The target was ADP-ribose pyrophosphatase YjhB, a member of the NUDIX family. Its site combined a largely hydrophobic stretch of beta strands with neighbouring loops carrying several acidic side chains.

Target sequence: MTYLPDDVYALIEESVPVLCVDFVPVRTNAQGREVGLILRDSPFGAVWCHLGGRVMRGETLVSALRRHASDTLDVDIAVDANAQPHHVYEWFPVELAPRDGTKHGQDPRKHSVGLSYVMEIIGEPAPRNEATAFGYFPVDDLPEPMWPGSEALVRHLLS

Starting minibinder, 66 residues: VTEADLEELADRGYIDLRNGQILEYKRAKARLRAFFRARSLSEEEERREASEAIIEILQNPRPDWR

All structures and outcomes here were computed, so each verdict reflects a predicted interface and not a measurement. Every mutant was made from, and compared with, the best design up to that point, called the reference. Substituted positions always belong to the binder.

Mutant 1 changed K to T at position 29 and L to V at position 58. K29, in helix 2, had formed a salt bridge with target D141, and L58, in helix 3, had rested against target W48. Predicted binding was sharply reduced, and the binder could not be placed reliably. The lost charge, the shorter hydrophobic side chain or both may have been responsible.

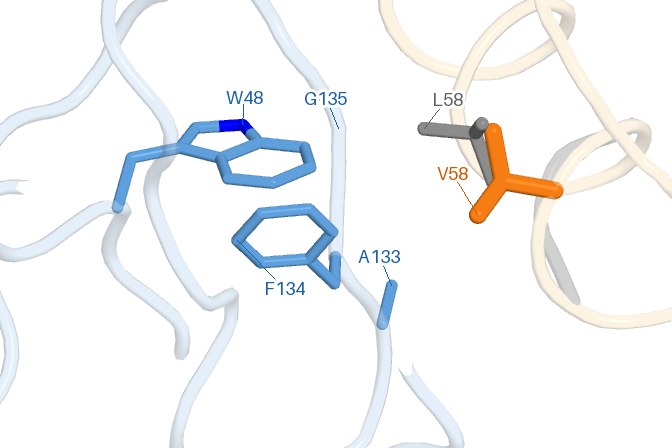
L to V at position 58, overlaid on the reference pose, with the old side chain gray, the new one orange and target W48, F134 and G135 blue. Here and below, any dashes link polar atoms that lie close in one sampled model; the text follows the consensus of the predictions, so the two can differ.

Mutant 2 changed E to H at position 24, K to E at 29 and L to Y at 58. The original residues had grazed target Q31, paired with D141 and contacted W48, respectively. It was predicted to bind far worse, with no dependable pose. Glutamate probably repelled target D141, and tyrosine may have been too bulky.

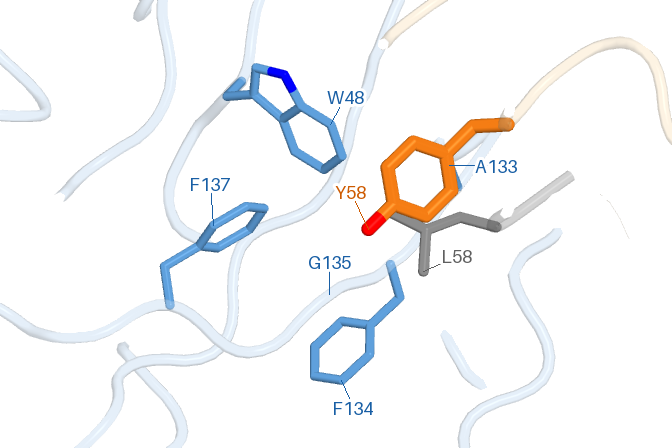
L to Y at position 58, beside target W48, F134 and F137.

Mutant 3 changed I to D at position 22, a loop residue brushing target R27, and K to N at 26, which lay against target P138 and paired with D140. The predicted loss was large. No clear binding arrangement emerged, perhaps because neutral asparagine could not replace the salt bridge.

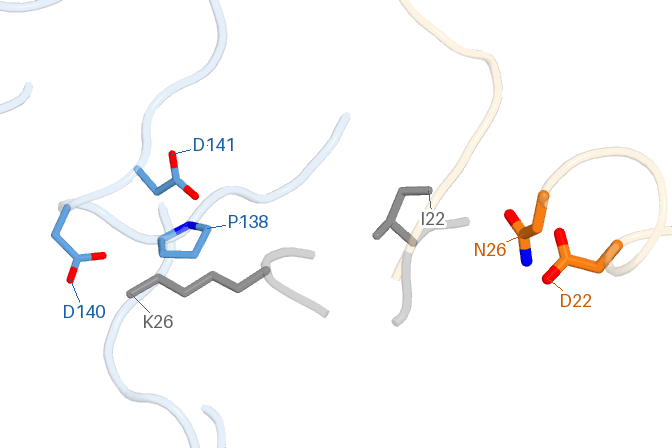
K to N at position 26 and I to D at 22 on the reference pose, with target P138, D140 and D141.

Mutant 4 combined I to Y at position 22, near target R27, with Y to E at 25, whose ring had packed against target F137, P138 and D141. The modelled interaction became much weaker and its geometry uncertain. Trading an aromatic ring for a negative charge beside an aspartate was a plausible cause.

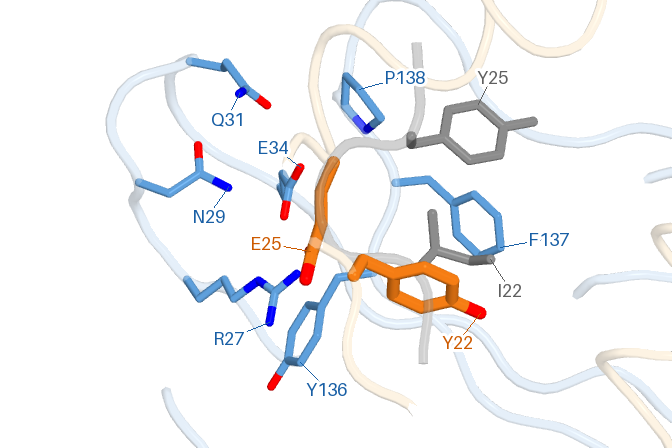
Y to E at position 25 and I to Y at 22 on the reference pose, with target R27, F137 and P138.

Mutant 5 changed Y to L at position 14, N to K at 19 and E to N at 24. Of these loop residues, only E24 had touched the target, lightly, at Q31. It was predicted to bind far better and became the reference. K19 formed a salt bridge with target E124, and N24 settled against Q31. Elsewhere, I22 gained a backbone hydrogen bond to target R27 and L58 reached target F134 and G135, while I55 lost contact with target W48. The new charge pair and closer seating may both have helped, but no substitution was tested alone.

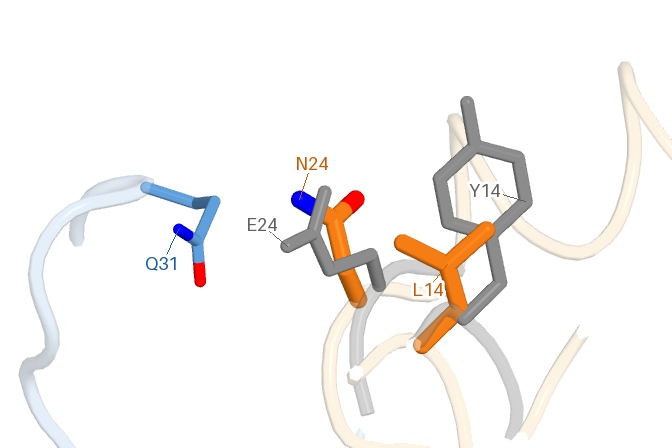
E to N at position 24 and Y to L at 14, with target Q31.

Mutant 6 changed Y to Q at position 25 and K to L at 26, neighbours that together had covered target F137, P138, D140 and D141. It was expected to be a much weaker binder and had no reliable placement. Losing ring packing and a salt bridge together probably undermined helix 2's hold.

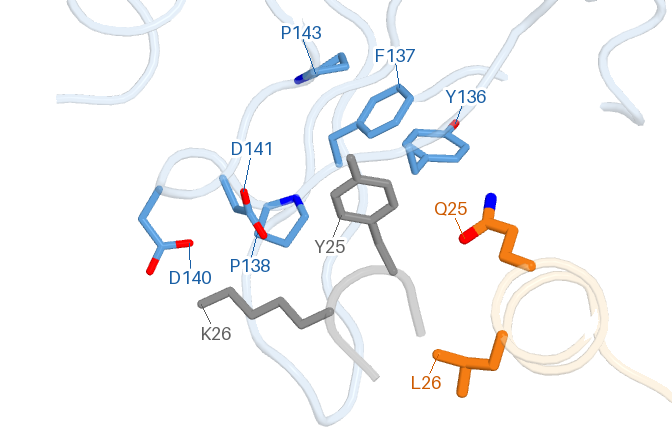
Y to Q at position 25 and K to L at 26 on the reference pose, with target F137, P138, D140 and D141.

Mutant 7 changed K to R at position 29, the partner of target D141, and Q to R at 59, which hydrogen-bonded to the backbone of target T132. Predicted binding was reduced. Both interactions survived, and R59 added packing and another hydrogen bond to T132, so the contacts did not explain the loss.

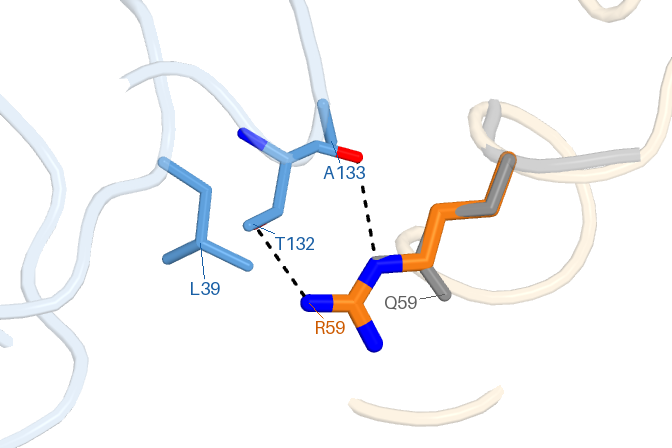
Q to R at position 59, beside target L39, T132 and A133.

Mutant 8 changed Q to E at position 21, which had hydrogen-bonded to target E124, and R to A at 27, which had no lasting target contact. The result was a predicted gain, and both substitutions were carried forward. The contacts offered no reason: E21 sat near the like charge of target E124, normally unfavorable, and A27 did not engage the target.

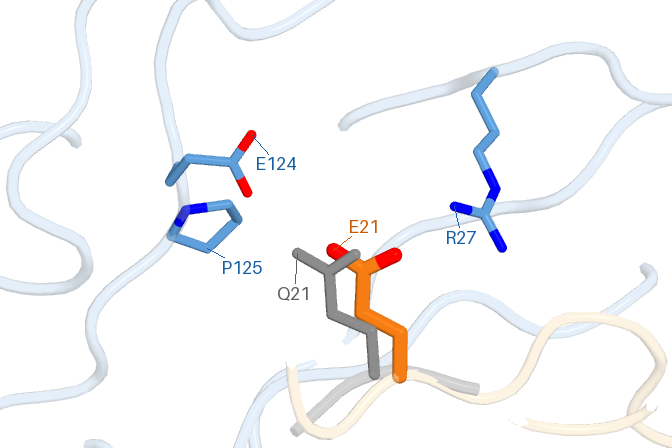
Q to E at position 21, beside target R27, E124 and P125.

Mutant 9 changed K to I at position 29 and I to Y at 55. In this reference, K29 paired with target D141, and I55 touched target L39 and, once again, W48. The mutant was predicted to bind far worse, leaving its pose unresolved. Isoleucine could not form the salt bridge, and tyrosine may have crowded the hydrophobic patch.

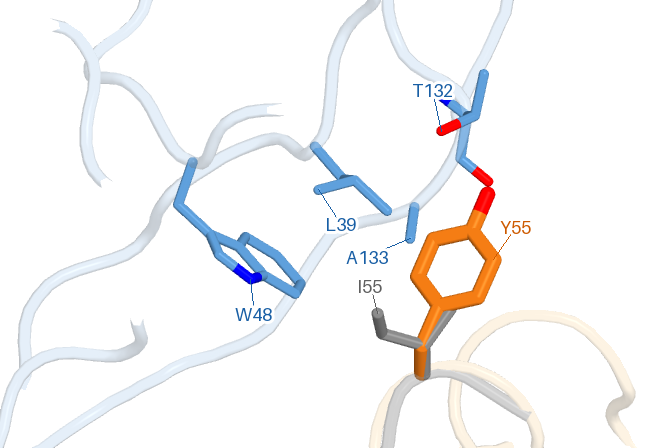
I to Y at position 55 on the reference pose, with target L39 and W48.

Mutant 10 changed L to Y at position 23, K to Y at 26 and Q to L at 59. L23 had skimmed target N29 and Q31, K26 had engaged target P138, D140 and D141, and Q59 had bonded to target T132. A large predicted loss followed, with no trustworthy pose. Removing both a salt bridge and a hydrogen bond was the likely cost.

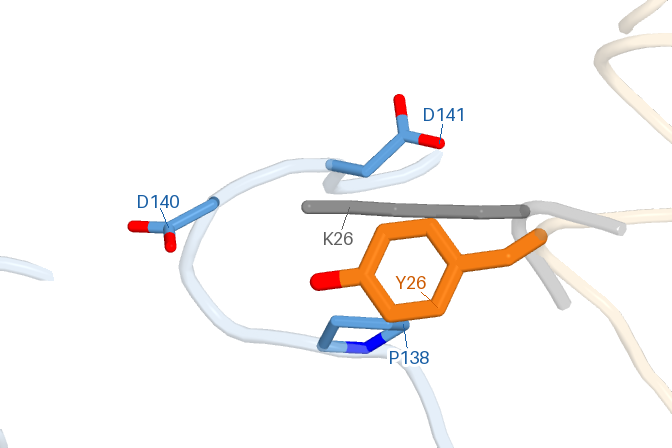
K to Y at position 26, beside target P138, D140 and D141.

Mutant 11 changed L to K at position 23, at the edge of target N29 and Q31, and K to A at 26, the partner of target D140. The modelled interaction got weaker. K23 kept the same glancing contacts while A26 made no steady ones, pointing to the missing lysine at 26 as the likelier cause.

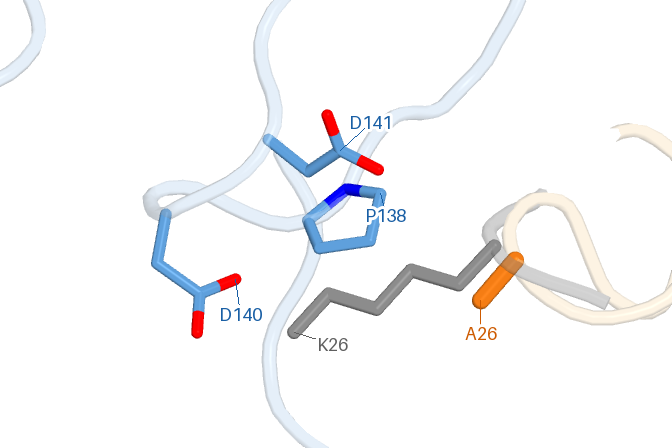
K to A at position 26, beside target P138, D140 and D141.

Mutant 12 changed N to D at position 24, which lay against target Q31, and K to R at 26, which paired with target D140. Predicted binding was essentially unchanged, and the reference stayed. D24 added a hydrogen bond to Q31, while R26 bridged target D140 and D141 but no longer packed against P138. Keeping the positive charge apparently sufficed.

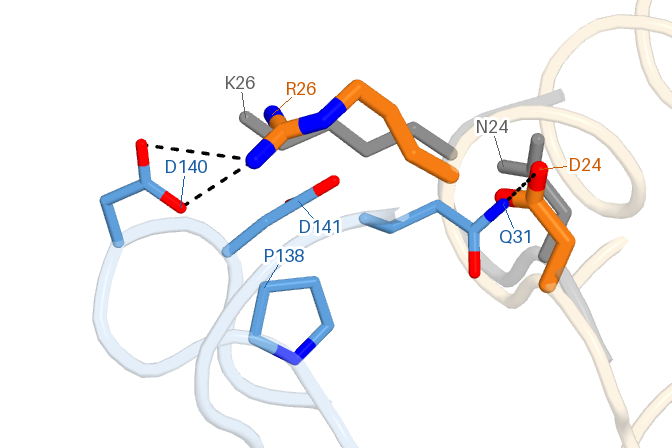
K to R at position 26 and N to D at 24, with target Q31, P138, D140 and D141.

Mutant 13 changed L to F at position 58, nestled against target W48, F134 and G135, and Q to W at 59, bonded to the backbone of target T132. It was expected to be a far weaker binder, and its position was uncertain. Two aromatic side chains may not have fitted against the strands.

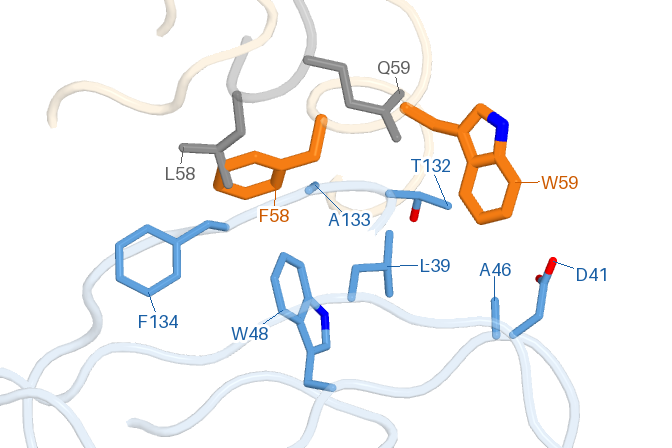
L to F at position 58 and Q to W at 59, with target W48, T132 and F134.

Mutant 14 changed S to G at position 40, in a loop, and E to V at 46, in helix 3. Neither residue had made a persistent target contact. Predicted binding was improved, making this the reference. The new residues also stayed off the interface, so any benefit was presumably indirect, perhaps through the binder's own fold.

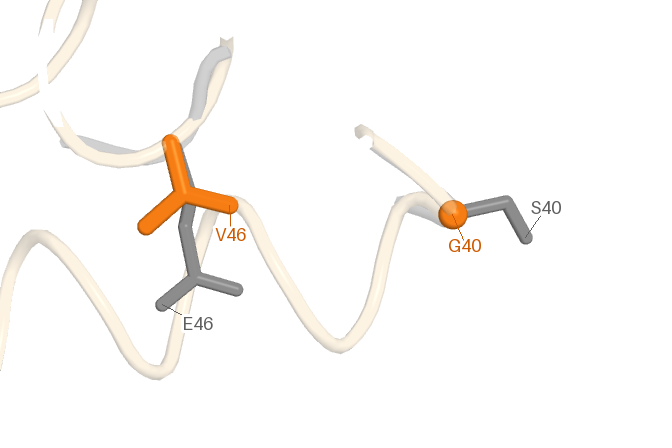
S to G at position 40 and E to V at 46, with no target residue close enough to draw.

Mutant 15 changed L to T at position 23, N to S at 24 and I to W at 55. The two loop residues had lain by target Q31, and I55 against target L39 and W48. The modelled interaction weakened greatly, with no settled pose. As with tyrosine, a large ring at 55 may have been hard to accommodate.

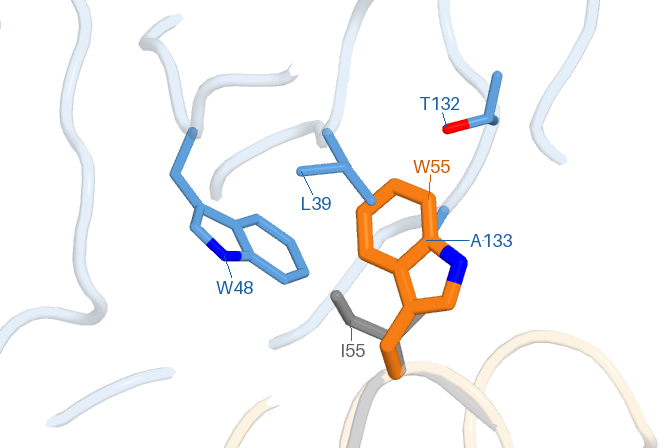
I to W at position 55 on the reference pose, with target L39 and W48.

Mutant 16 changed K to E at position 26, opposite target D140, and L to W at 58, against target W48, F134 and G135. It was predicted to bind much worse and could not be placed with confidence. Charge repulsion and crowding were both plausible causes.

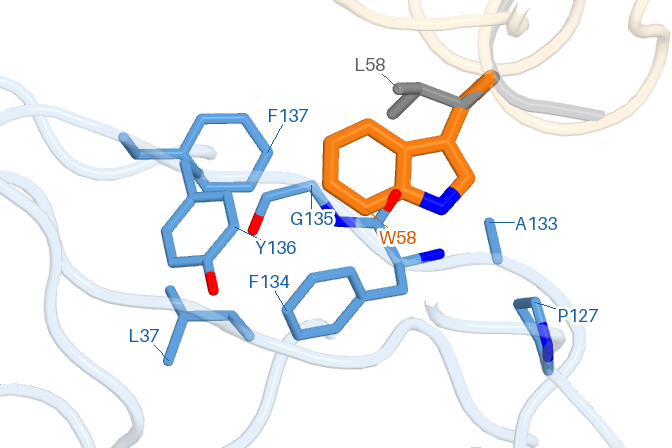
L to W at position 58 on the reference pose, with target F134, G135 and F137.

Mutant 17 changed K to F at position 19, Y to F at 25 and Q to M at 59. K19 by then only grazed target E124, Y25 lay on target F137, P138 and D141, and Q59 bonded to target T132. Predicted binding was greatly reduced. F19 made no steady contact, F25 kept its partners and added target P143, M59 rested on target A133, and K26 slipped off target P138. Lost polar interactions may have outweighed the added packing.

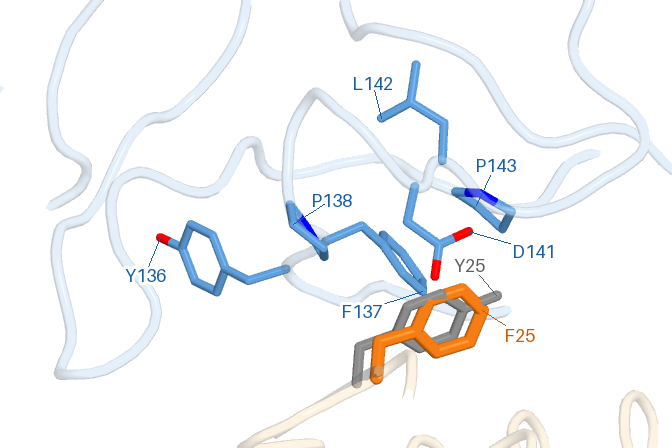
Y to F at position 25, beside target F137, P138, D141 and P143.

The best design overall was mutant 14, predicted to bind far better than the start, with a confidently modelled interface. It carried Y to L at position 14, N to K at 19, Q to E at 21, E to N at 24, R to A at 27, S to G at 40 and E to V at 46.

Final sequence: VTEADLEELADRGLIDLRKGEILNYKAAKARLRAFFRARGLSEEEVRREASEAIIEILQNPRPDWR

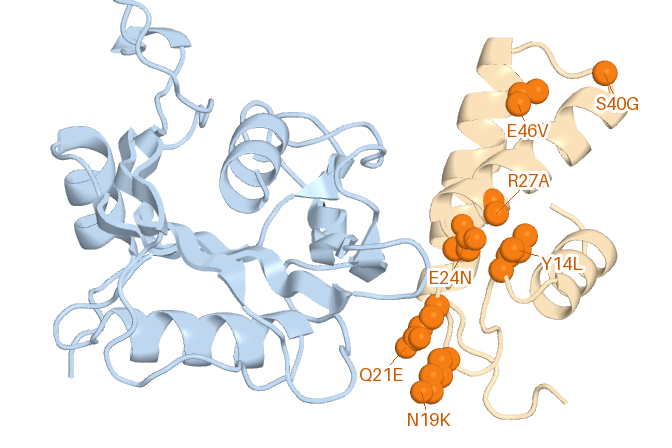
The final complex, with the target pale blue, the binder pale orange and side chains that differ from the start as orange spheres.

The predictions favored a binder that held two patches, although substitutions always came in groups, so individual preferences remain inferences. On helix 2, they favored tyrosine at 25 against target F137 and P138, lysine or arginine at 26 facing D140, and lysine at 29 facing D141. On helix 3, they favored medium-sized aliphatic residues, I55 and L58, over target L39, W48, F134 and G135, with glutamine at 59 bonding to the backbone of T132. Binder loop residues I22 and N24 added support at target R27 and Q31.

Every predicted gain left the two patches' binder residues in place and altered loop or non-contacting positions. The changes to avoid, on these predictions, were neutral or acidic residues at 26 and 29, replacement of Y25 or Q59, and aromatic bulk at 55 or 58.